Q: The target is Modifier of suppressor tRNAs, from Ounavirinae.

Target sequence: MKREINALVKPLTKTQLKAQIDKGGSLDTVYKECRRYGEILYKSDYEYTYTVNFKTNEKVTDLVTEIYISYKDLYWHFELVKGEVKTAGWSINKPAVVDL

Starting nanobody, numbered sequentially along the chain: EVQVVESGGGLVQPGGSLRLSCAASGFLFGSPPLFMGWYRQAPGNQHERVAIIARGGKTGYPDSVKGRFTISRDNAKNTGYLQMNSLKSEDTAVYYCATMGLGDGREFSTYWGQGTQVTVSS

All structures and binding outcomes here are computed predictions, not measurements.

What does L34V+L102K+R106Y+F108N do to the nanobody?

A: Predicted affinity decreases sharply, and no reliable pose emerges. Originally, binder L34 rests on target H77, L102 grazes the target, and R106 meets target I21 and D22. Binder F108, in CDR3, covers a patch including target Y68, H77 and W90. Polar asparagine may suit that aromatic surface poorly, but its effect is not isolated.

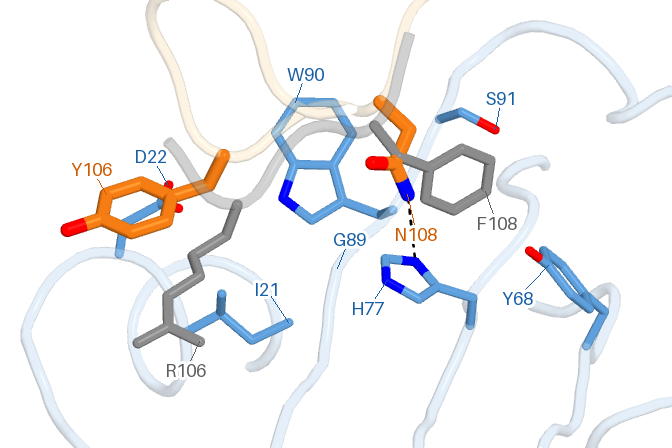
Binder F108N+R106Y near target D22, H77 and W90, with old side chains gray, new ones orange and target residues blue. The close-ups each come from a single predicted structure, whose polar contacts are dashed; the text goes by what most predictions agree on, which may be fewer bonds.

Q: What about F29N+I52W?

A: The pair is predicted to destabilize the complex greatly, leaving the pose uncertain. Binder F29 only skims target T87, whereas I52 in CDR2 sits against target A96 and L100. Tryptophan may be too bulky for that hydrophobic contact.

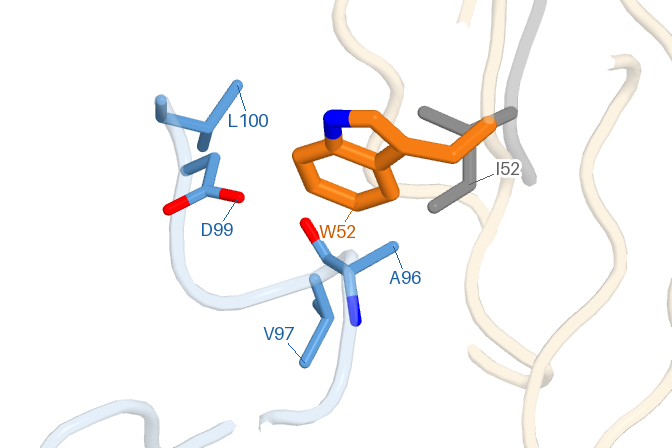
Binder I52W with target A96, V97 and L100.

Q: And R106G+F108L, both in CDR3?

A: Predicted affinity increases, and this becomes the parent sequence. Binder G106 trades arginine's packing on target I21 and D22 for a backbone hydrogen bond to D22. Binder L108 covers less than phenylalanine but keeps target G89 and W90. Both positions retain their backbone bonds with target W90, which may matter more than side-chain bulk. Elsewhere, binder L34 gains target Y68, and binder R49 loses its salt bridge to target D99.

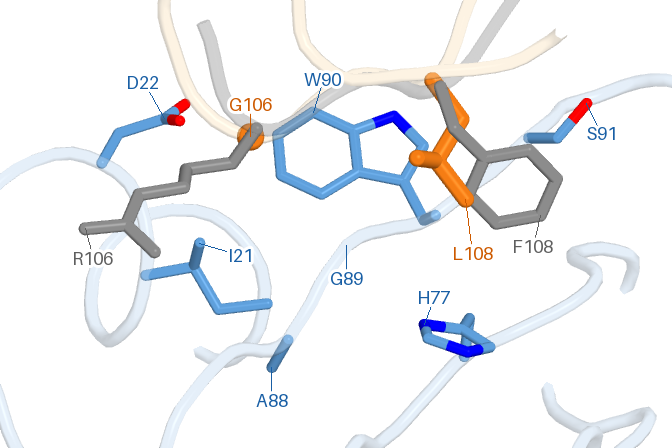
Binder F108L+R106G with target I21, D22, G89 and W90.

Q: How does G106L+E107W fare?

A: Predicted affinity falls steeply, with no dependable pose. In the parent sequence, binder G106 hydrogen-bonds to target D22 and W90, and binder E107 lies against that tryptophan. Enlarging both neighbours might disturb the backbone pairing.

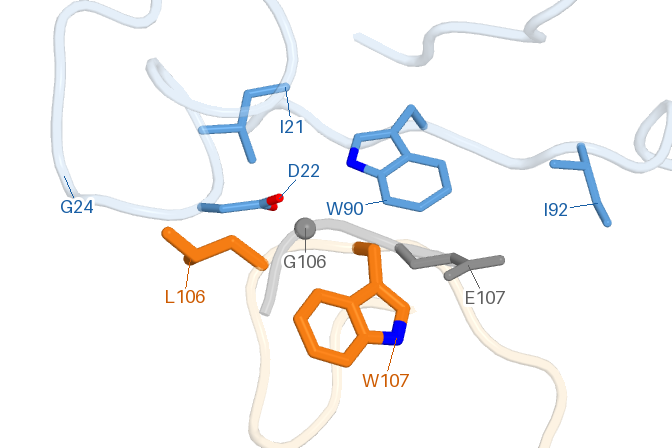
Binder G106L+E107W with target D22, W90 and I92.

Q: What happens with R55Y+E107D?

A: It is predicted to destabilize the complex severely, and the binder cannot be placed reliably. Binder R55 in CDR2 normally touches target Y46 and forms a salt bridge with target E79. Tyrosine lacks that charge, while the shorter aspartate may reach target W90 less well.

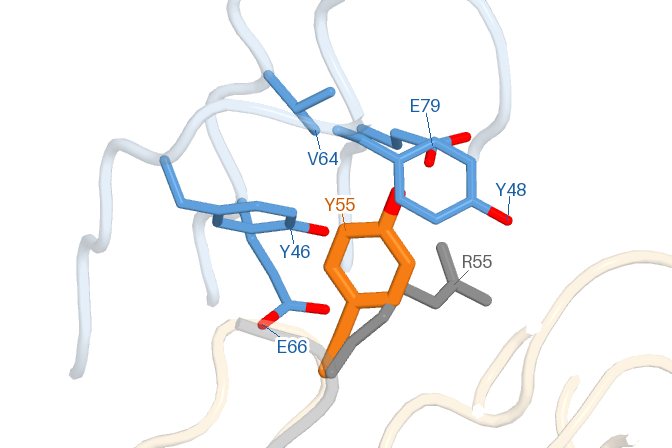
Binder R55Y, overlaid on the parent sequence's pose, with target Y46 and E79.

Q: And F29S+A54G+K58R+M100L?

A: A large decrease in predicted affinity follows, without a trustworthy pose. Beforehand, binder F29 has no stable contact, A54 brushes the target, K58 meets target Y42 and L100, and binder M100 meets target P95. Glycine might loosen CDR2, but the contacts do not identify a cause.

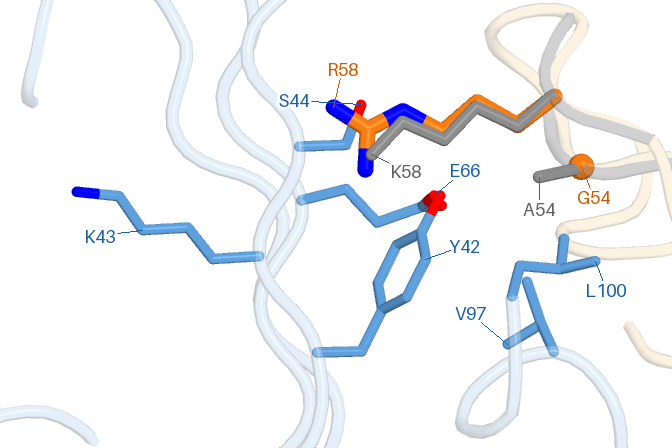
Binder K58R+A54G, overlaid on the parent sequence's pose, with target Y42, V97 and L100.

Q: What does L34N+E107T do?

A: Predicted affinity drops heavily, and the pose is unresolved. Binder L34 in CDR1 had packed against target Y68 and H77, and binder E107 against target W90. Short polar side chains may cover these rings poorly.

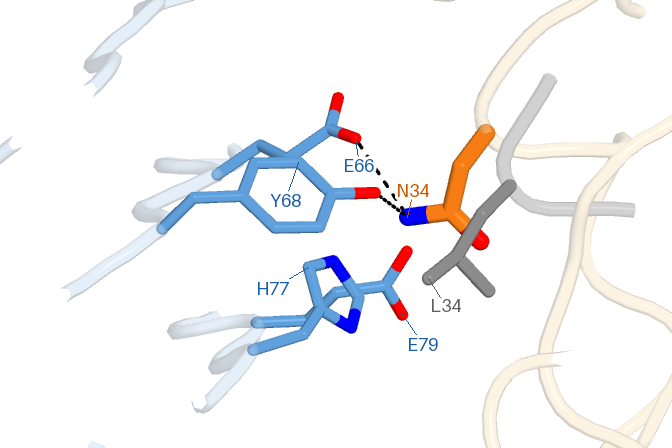
Binder L34N with target Y68 and H77.

Q: How about F35L+G60I?

A: This is predicted to destabilize the complex strongly, with no clear pose. Binder F35 had covered target P95, A96 and V97, while G60 just reached target L100. Lost ring packing or a branched residue crowding CDR2 could be responsible.

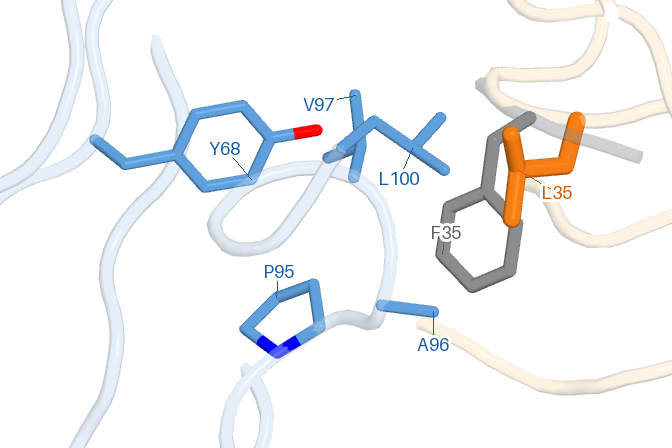
Binder F35L with target P95, A96 and V97.

Q: And L34F+G60R?

A: Predicted affinity decreases. Binder F34 keeps target H77 but loses Y68, and binder G106 loses its bond to target D22. Binder R60 now lies against target L100 and hydrogen-bonds to the target D99 backbone, while binder R49 regains its salt bridge. These and other added contacts apparently do not compensate.

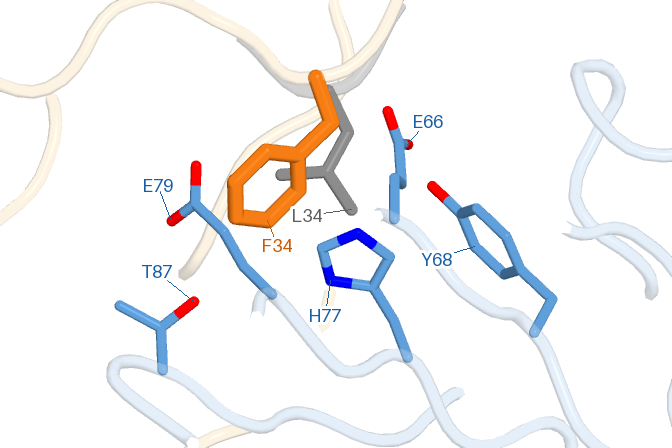
Binder L34F with target Y68 and H77.

Q: What comes of R55Y+G60L?

A: Predicted affinity decreases greatly, and no convincing pose remains. Tyrosine again removes the charge that pairs with target E79, while leucine adds bulk where glycine skimmed target L100. Both trials containing R55Y suggest the salt bridge matters, though neither isolates it.

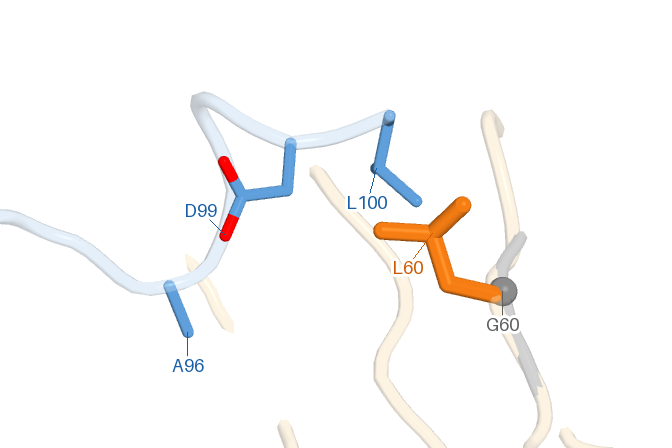
Binder G60L, overlaid on the parent sequence's pose, with target D99 and L100.

Q: What about K58R+L102R?

A: It is predicted to stabilize the complex, and both replacements enter the parent sequence. Binder R58 keeps lysine's contacts with target Y42 and L100. In CDR3, R102 hydrogen-bonds to the backbone of target A88, which leucine hardly touched. Binder R55 also gains packing against target E79, and L108 against target H77. Arginine's reach and hydrogen-bond donors plausibly help, though the credit cannot be divided.

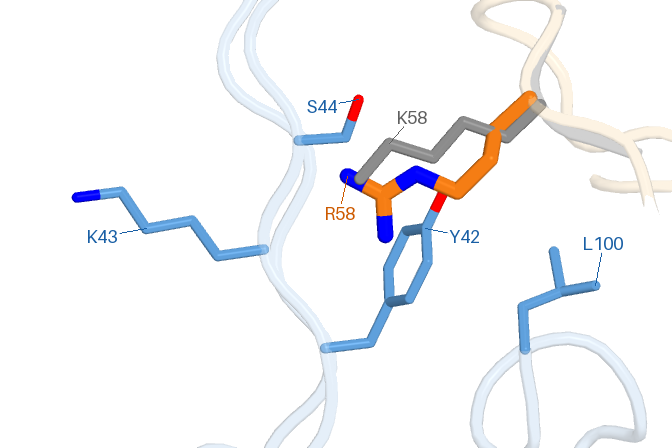
Binder K58R with target Y42 and L100.

Q: And L28T+F35S+M100L+G105R?

A: Predicted affinity increases, so all four join the parent sequence. Binder R105 rests against target D22, which glycine only grazed, perhaps helped by their opposite charges. Binder L100 preserves methionine's contact with target P95, and binder position 28 still has no steady partner.

Binder S35, however, exchanges phenylalanine's packing for a light touch on target V97. The binder also loses the L34 contact with target Y68 and the hydrogen bonds from R102 and G106 to target A88 and D22. The contacts alone do not explain the gain.

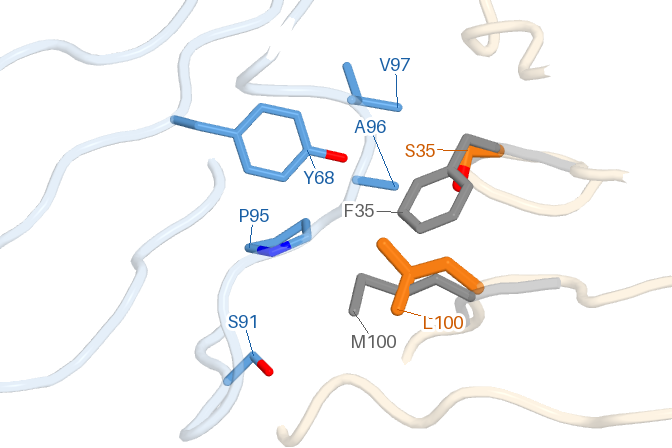
Binder F35S+M100L with target P95, A96 and V97.

Q: What does P32W+R105H change?

A: Predicted affinity stays about level, and the parent sequence is retained. Binder H105 maintains the packing on target D22 and adds a hydrogen bond, so it seems an adequate substitute. Neither residue at binder position 32 makes a lasting contact.

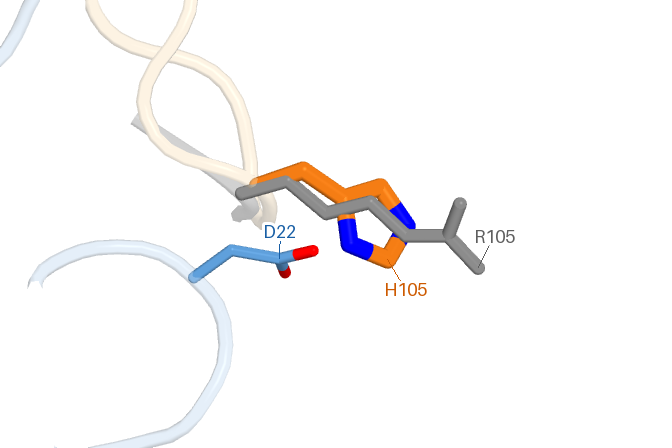
Binder R105H with target D22.

Q: And S31R+G60K+G103T+R105S?

A: Predicted stability is essentially unchanged, and none is carried forward. Binder K60 gains packing on target L100 and a hydrogen bond to the target D99 backbone, while binder S105 largely lets go of target D22. These effects may cancel. Binder R31 merely brushes target E79, and position 103 remains without a steady contact.

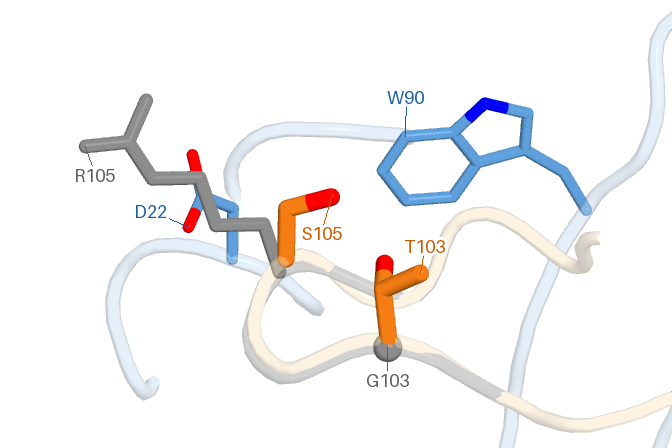
Binder R105S+G103T with target D22 and W90.

Q: How does P32I+S35W+G56Y+G60W fare?

A: It is predicted to destabilize the complex greatly, with no credible pose. Binder P32 had no regular partner, while S35, G56 and G60 lightly touched target V97, Y46 and L100, respectively. Three large rings at these close approaches may overcrowd the interface.

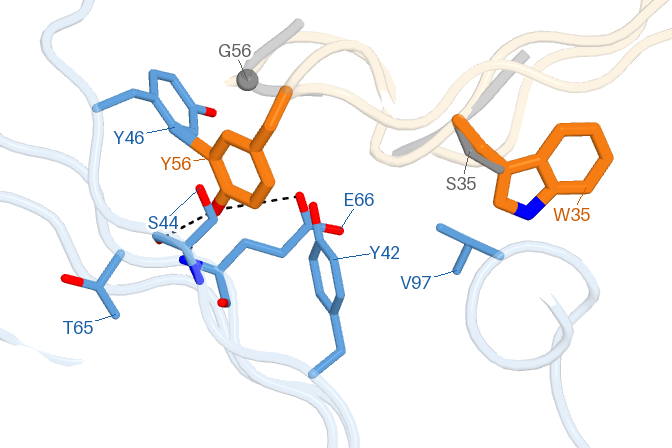
Binder G56Y+S35W with target Y42, Y46 and V97.

Q: What about L34K+G56E?

A: Predicted affinity decreases sharply. Binder K34 keeps target H77 and forms a salt bridge with target E79, but binder R55 loses its own. Where glycine skimmed target Y46, binder E56 hydrogen-bonds to target Y42 and S44, yet sits near the negative target E66. Binder R105 and L108 also lose target D22 and S91, respectively. Repulsion and competition for E79 may outweigh the new bonds.

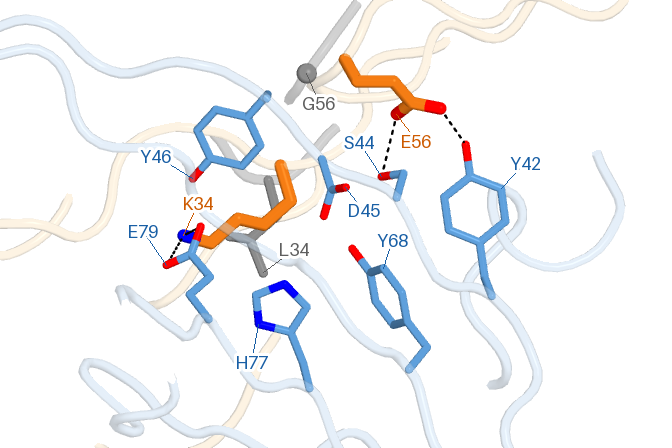
Binder L34K+G56E with target Y42, S44, H77 and E79.

Q: And R58K+G60Y?

A: The pair is predicted to destabilize the complex. Binder K58 only grazes target Y42 and no longer packs against target L100, which binder Y60 and R49 now contact. Arginine's broader tip may fit better in this setting, although lysine made both contacts earlier, so the tyrosine could be interfering.

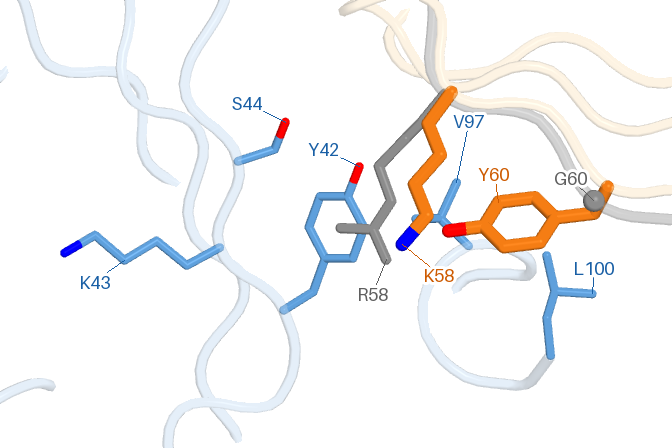
Binder R58K+G60Y with target Y42 and L100.

Q: Which design is best overall?

A: It carries L28T+F35S+K58R+M100L+L102R+G105R+R106G+F108L, with a confidently modelled interface and far higher predicted affinity than the start.

Final sequence: EVQVVESGGGLVQPGGSLRLSCAASGFTFGSPPLSMGWYRQAPGNQHERVAIIARGGRTGYPDSVKGRFTISRDNAKNTGYLQMNSLKSEDTAVYYCATLGRGDRGELSTYWGQGTQVTVSS

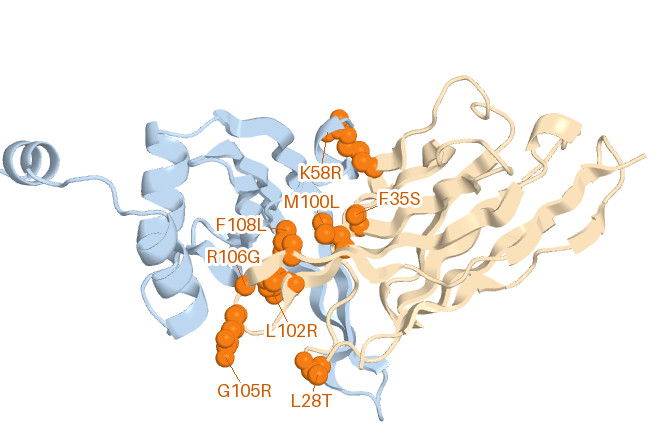
The whole final complex, with the target pale blue, the binder pale orange and side chains differing from the start as orange spheres.

Q: What does this target want from a binder?

A: The predictions favor a CDR3 that pairs its backbone with target W90 through binder positions 106 and 108, where glycine and leucine work well together. Around them, binder E107 packs against target W90, binder L100 against target P95, and R102 against target T87. Arginine or histidine at binder position 105 suits target D22.

In the other loops, they favor aliphatic side chains, with binder L34 on target H77 and I52 on target A96, V97 and L100. They also favor binder R55 for its charge beside target E79, and R58 for its reach to target Y42 and L100.

They argue against heavy bulk at binder position 52, an acid near target E66, asparagine at binder position 108, and replacing binder L34, R55 or E107. No trial enlarging binder G60 brings a predicted gain. Because every trial combines replacements, these preferences for individual positions remain inferences.